User: How can a small helical binder grip a surface that mixes exposed hydrophobic side chains on strands with acidic loops and open backbone groups? The target is a DUF2771 family protein from a Geodermatophilaceae bacterium, and the binder is a 70-residue minibinder.

Target sequence: MSPATGVLSVVAMMALTSCSSAPPTVTVSAGGQSEVLSPTQYCLDGEAEFYPEAERPPVLRVAPDEQITIEVSEGLAESGWQVQVFDEALEEQLGQVPVGNLSVFDGISTSDAQPPAYFLVIVEDAGSGCEGLSGAWPIGFVRDG

Starting binder: QEEEELEEIFEEIERAGESITDLEEYVRFAERFQKRFPGSSPEDRKRLRDLFIRIYLRLLRRNGWLSLEQ

Predicted starting complex, target first:
């Protein structure tokens, strides 16, 4: 007994499960400036992707004590995410802010890092099947002022 | 013993990552160590993720693709 109709129905549903193959972007805003970030790495459908880029990650030049707003996709929010802070030399992690499942986070400022120049990296908390590799979105900050 | 082997792998990754000079080399490096990674706990996976992020960012800086100078 081999019902072909049942097999076709299952295949059709599985074919419709993929909506997009592009990795999500992250938007970072501060001081009236806004940058849309692409990831350096991402877990796409269970496969780790690494994005060699000719373009540099953006750098925002900001004043002290400005609010930083980070907006992420619904998928990234569901995965959970954090902000990692690195010094200019990228030798030390200066801090880590566990955001969790928020789609928009504005609980940090341009002065929360002590040095005037630093990097923020938005990092996906849980790999979605890529054995510990998850999305990462870097941006630089230079605080003048 | 597994913890000792895991720590040796993390140290090997960190050391090898310091010598990488271009993005194609980084991709092959990351894929090689991801396949060899024996740890399966959530904590070990997060540690691997964080290490790859640091190596990748240092590579971008060495090539002038991640600079804060104006």

Expert: It has to cover the nonpolar surface while leaving nearby polar groups with partners or water. The starting design approaches with helix 2, helix 3 and its C-terminal tail. All structures and outcomes here come from computation, with no affinity measured. Each variant is compared with the parent sequence, the best design up to that point.

User: What does V27S do in helix 2?

Expert: It is expected to make little difference, so the parent sequence stays. Valine touches target F50, and the smaller, polar serine still reaches that ring. This suggests that the contact does not depend on a branched hydrophobic side chain.

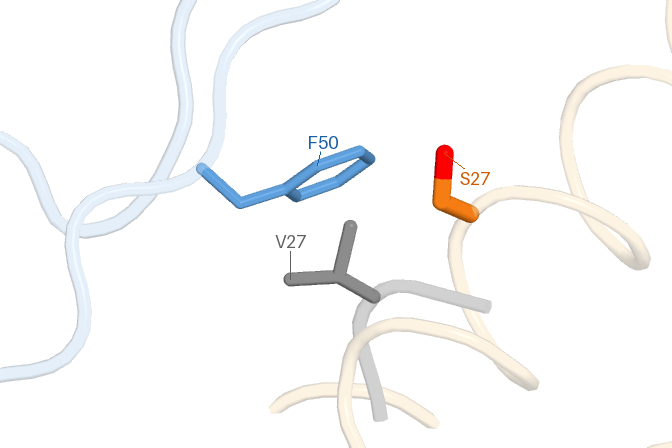
V27S beside target F50, with the old side chain in gray, the new one in orange and target residues in blue. These views use one predicted model apiece and draw its polar contacts as dashes; a bond that most other predictions lack is treated as absent in the text.

User: And A30F, a turn further along?

Expert: This mutation is expected to help greatly, and it enters the parent sequence. Alanine meets only target F50, whereas phenylalanine spans target A48, F50 and L133. The ring probably fills space that a methyl group leaves open, burying more nonpolar surface, although binder F52 loses its own contact with target L133.

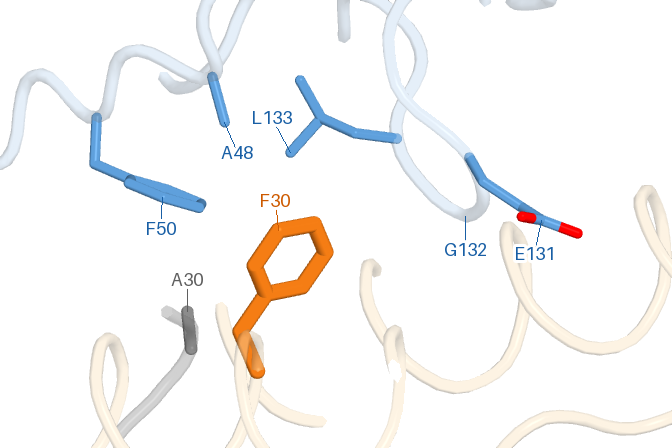
A30F with target A48, F50, E131, G132 and L133.

User: What about D50E/E69Q, in helix 3 and the tail?

Expert: The pair is expected to hurt badly and is dropped. In the parent sequence, binder D50 hydrogen-bonds to target Q84, while binder E69 only grazes target R56. The variant cannot be placed reliably on the target, so its contacts are unknown. A longer acid might misalign the hydrogen bond, but neither mutation is isolated.

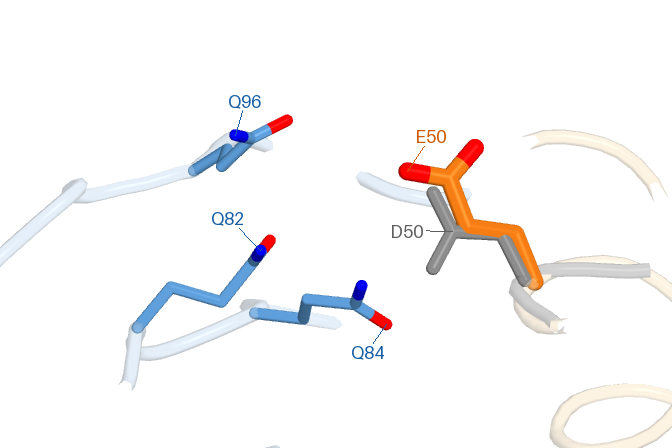
D50E near target Q82, Q84 and Q96.

User: How does V27K/W65L fare?

Expert: Together they are expected to help, and both are carried forward. Lysine keeps the contact with target F50, plausibly through its hydrocarbon stem. In the tail, tryptophan lies against target P52 and E53, whereas leucine just brushes target R56 and P57.

Binder I53 gains contact with target A136 and binder L57 with target T40, but binder Y56 loses backbone hydrogen bonds to the target. Helix 3 may settle differently, though neither mutation can claim the benefit alone.

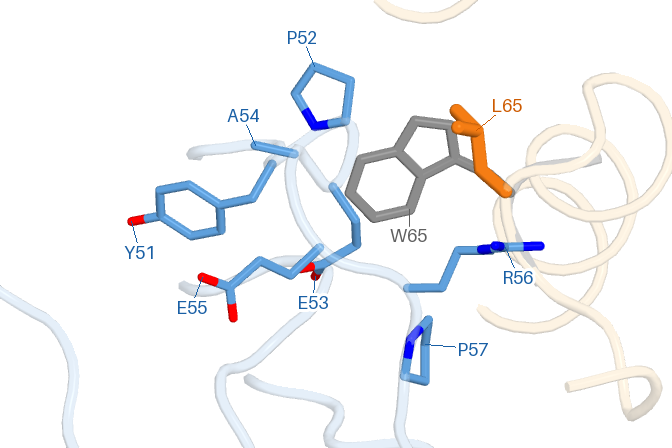
W65L beside the target stretch from Y51 to P57.

User: What happens with L48Y/F52D in helix 3?

Expert: They are expected to hurt, and neither is kept. Tyrosine touches target G132 as leucine does. Aspartate trades phenylalanine's contact with G132 for a hydrogen bond to target Q41, while binder R49 and R58 lose hydrogen bonds to the backbone of target E124 and L90. The new polar contact may not repay those losses.

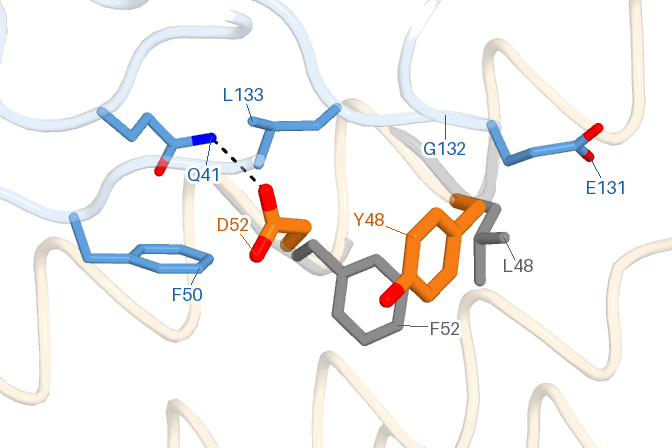
L48Y/F52D with target Q41, F50, E131, G132 and L133.

User: And L60M, late in the same helix?

Expert: This too is expected to hurt, so leucine stays. It touches target T40 and P52, while methionine retains only T40. Binder L57 also loses target T40 and V121. Leucine's shape may seat this part of the helix better than a flexible, unbranched chain.

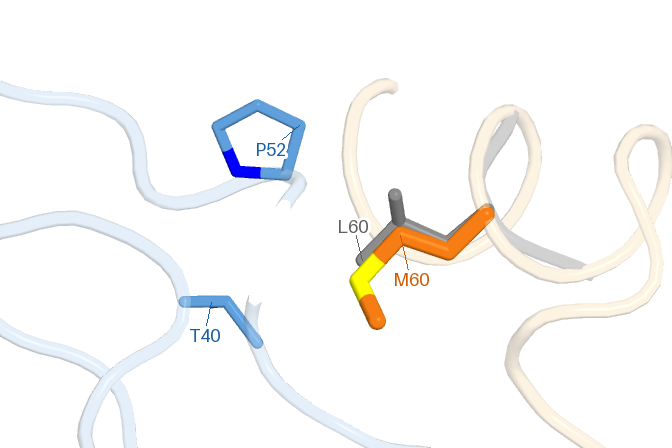
L60M with target T40 and P52.

User: What about R54Q/L60I?

Expert: The pair is expected to hurt severely and is set aside. Arginine rests against target F86, which glutamine hardly reaches. Isoleucine gives up leucine's contacts with target T40 and P52 and finds no lasting replacement. Its branching near the backbone may suit this helical position poorly, but either mutation could drive the loss.

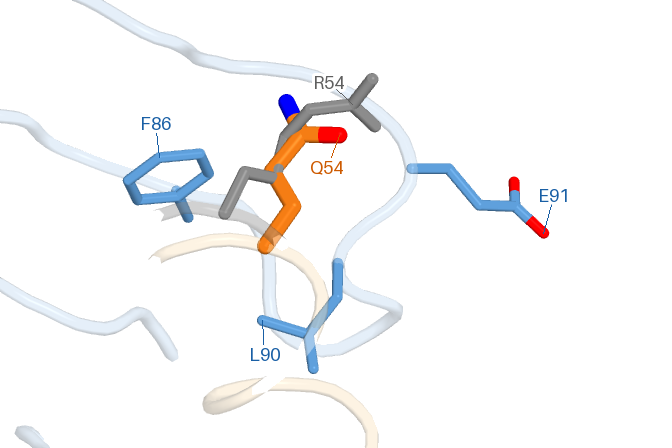
R54Q with target F86, L90 and E91.

User: What does S67G do in the tail?

Expert: Glycine is expected to hurt, so serine remains. Both only skim target V59 and F119, and the local contacts do not explain the result. Glycine might loosen the tail between binder L66 and L68, which both lie against the target.

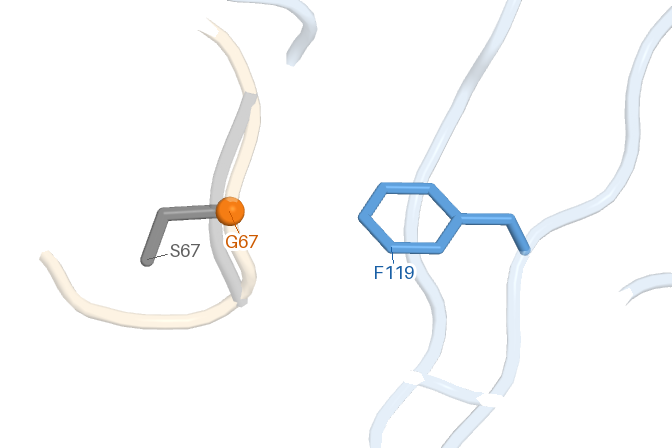
S67G near target F119.

User: Back in helix 2, how about Y26L/F30M?

Expert: The combination is expected to hurt and is not kept. Tyrosine lies against target F50, but leucine scarcely meets it. Methionine preserves phenylalanine's contacts with target F50 and L133 while losing A48. Broad rings seem to cover this patch better, although the two replacements cannot be judged separately.

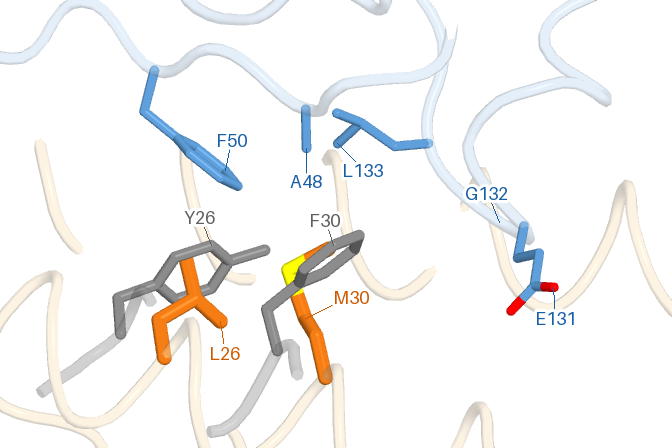
Y26L/F30M with target A48, F50, E131, G132 and L133.

User: What comes of L59Y in helix 3?

Expert: Tyrosine is expected to help and joins the parent sequence. Neither side chain makes a persistent contact with the target, so the effect is presumably indirect. Binder R54 and Y56 gain hydrogen bonds to the backbone of target L90 and Y51, respectively. Binder R58 exchanges its bond to L90 for a salt bridge with target E91.

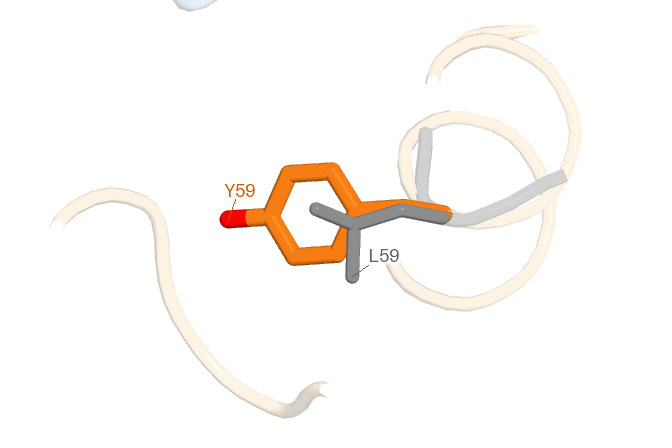
L59Y, with no target residue close enough to be drawn.

User: And Q34K/Q70I, in helix 2 and at the C-terminus?

Expert: The expected effect is about neutral, leaving the parent sequence unchanged. Lysine still touches target E131 but lacks glutamine's hydrogen bond to its backbone. Isoleucine extends the terminal contact from target V59 to target R61 and V142. The changes may cancel, or both may matter little.

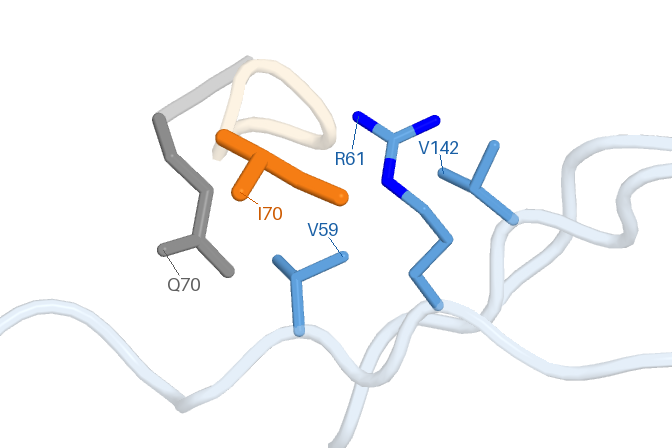
Q70I with target V59, R61 and V142.

User: What about Q34P/F52I?

Expert: These mutations are expected to hurt and are discarded. Proline loses the hydrogen bond and most of the contact with target E131, while isoleucine, like phenylalanine, only brushes target Q41 and G132. Since the lysine variant tolerates losing that bond, proline's disruption of the helix is a likelier cause, though F52I may contribute.

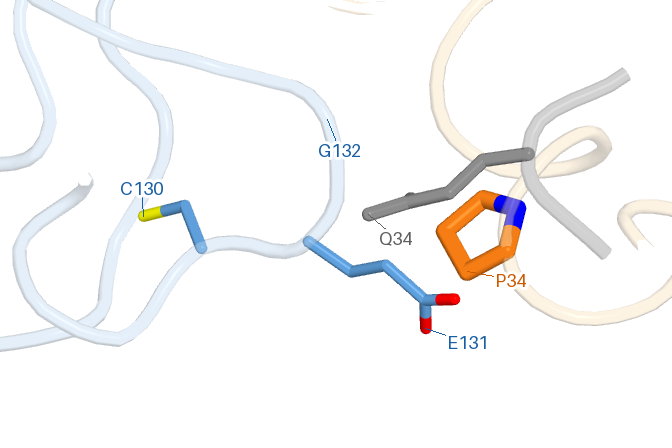
Q34P with target C130, E131 and G132.

User: How does L23V do, earlier in helix 2?

Expert: It is expected neither to help nor to hurt, so leucine is retained. Valine keeps the contact with target P52 and adds target F50, while binder Q34 and R49 lose backbone hydrogen bonds to the target. Either aliphatic side chain appears adequate here.

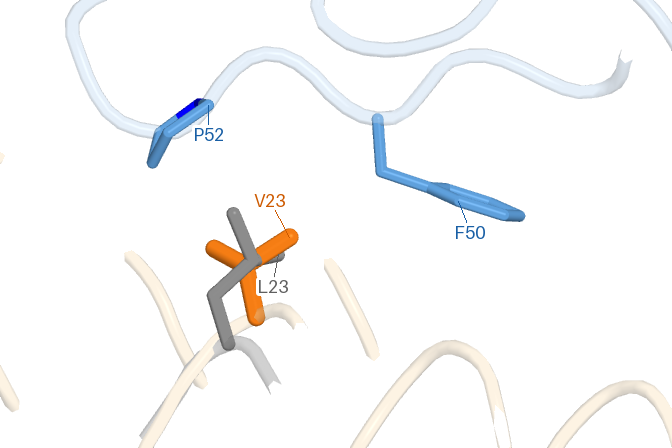
L23V with target F50 and P52.

User: What if the mutations are L60M/L68I?

Expert: That variant is expected to hurt and goes no further. Methionine keeps target T40 and adds P57. Isoleucine retains leucine's contacts, including target V59, Y118 and F119, and adds V142. These gains do not explain the outcome. L60M alone is unfavorable in an earlier parent sequence, so L68I need not be responsible.

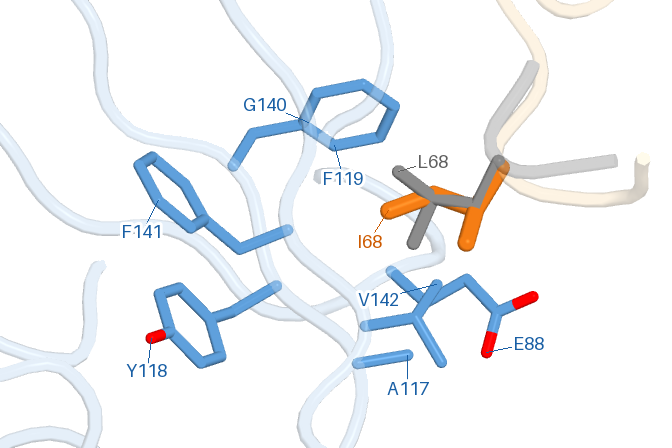
L68I with target E88, A117, Y118, F119, G140, F141 and V142.

User: And R61K, near the end of helix 3?

Expert: Little change is expected, and arginine stays. It hydrogen-bonds to the backbone of target E88 and touches target A89 and L90, whereas lysine keeps only L90. That hydrogen bond therefore seems dispensable.

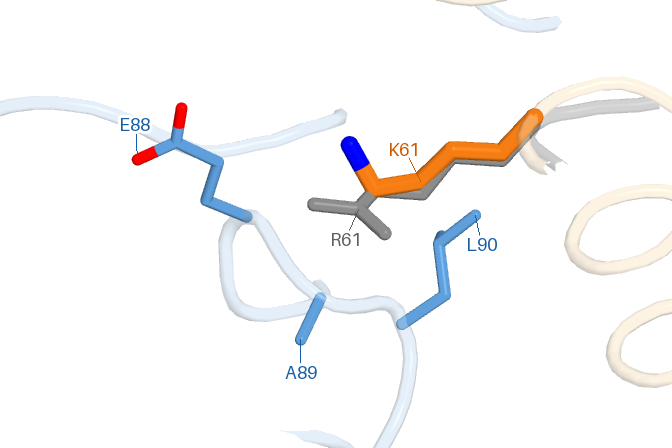
R61K with target E88, A89 and L90.

User: What does K27Q/L68V do?

Expert: It is expected to hurt, so the parent sequence stands. Glutamine makes only faint contact with target F50. Valine keeps target E88 and F119 but loses V59, A117, Y118 and G140. Given the earlier tolerance for serine at binder position 27, the shorter side chain at 68 is the likelier cause, though it is not isolated.

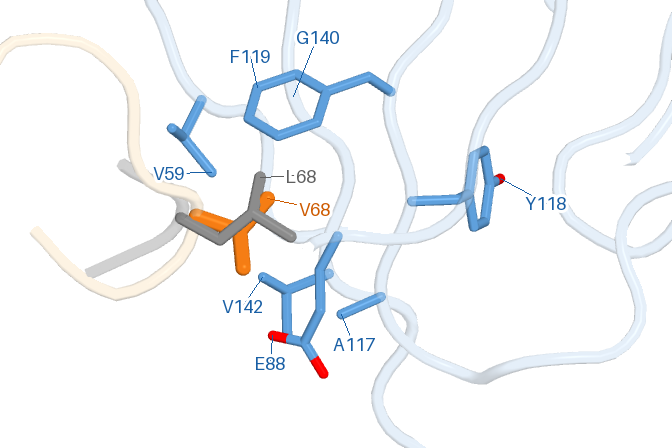
L68V with target V59, E88, A117, Y118, F119, G140 and V142.

User: How about Y56L/R61L in helix 3?

Expert: The expected result is roughly a tie, and neither is adopted. Leucine at 56 keeps target T40 but loses F50 and the hydrogen bond to the backbone of target Y51. Leucine at 61 still touches target A89 and L90 without bonding to E88. Nonpolar contact may be enough at these positions.

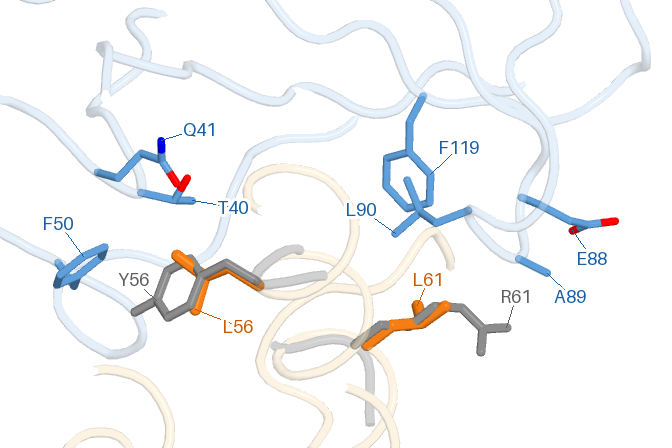
Y56L/R61L with target T40, Q41, F50, E88, A89, L90 and F119.

User: Which design comes out best overall?

Expert: It is the one carrying V27K/A30F/L59Y/W65L. It is predicted to bind far better than the starting design, with a confidently modelled interface.

Final binder: QEEEELEEIFEEIERAGESITDLEEYKRFFERFQKRFPGSSPEDRKRLRDLFIRIYLRYLRRNGLLSLEQ

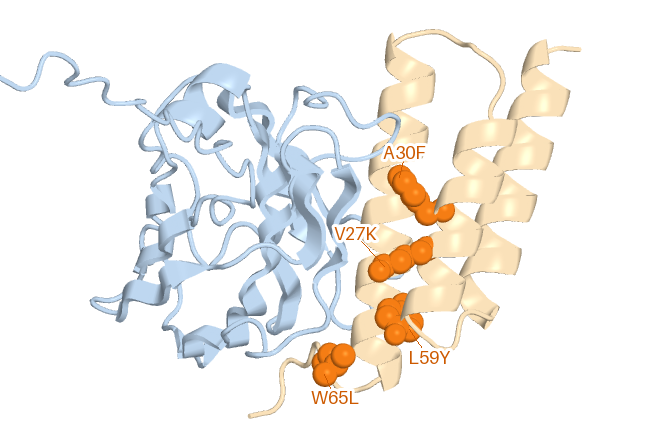
The final complex, with the target in pale blue, the binder in pale orange and side chains that differ from the start as orange spheres.

User: So what does this target want from a binder?

Expert: The predictions favor well-fitted nonpolar contacts with polar partners around them. In helix 2, the clearest preference is a large aromatic at binder position 30, covering target F50 and L133, with binder Y26 alongside.

In helix 3, binder I53 and L57 cover target V123, A136, V121 and P138, though neither is varied here. Leucine is favored at binder position 60, against target T40, and tyrosine at 59, apparently for indirect reasons. Binder D50 bonds to target Q84, and binder R49, R54 and R58 reach backbone groups and target E91. In the tail, binder L66 and L68 lie against target F119, and 68 seems to need more reach than valine offers. K27 and L65 are favored as a pair, while binder positions 23, 56, 61 and 70 tolerate the substitutions tried in at least one variant each.

The predictions argue against methionine at binder position 60 and glycine at 67. On evidence from paired mutations, they also discourage losing both rings at 26 and 30, proline at 34, aspartate at 52, and above all D50E/E69Q and R54Q/L60I.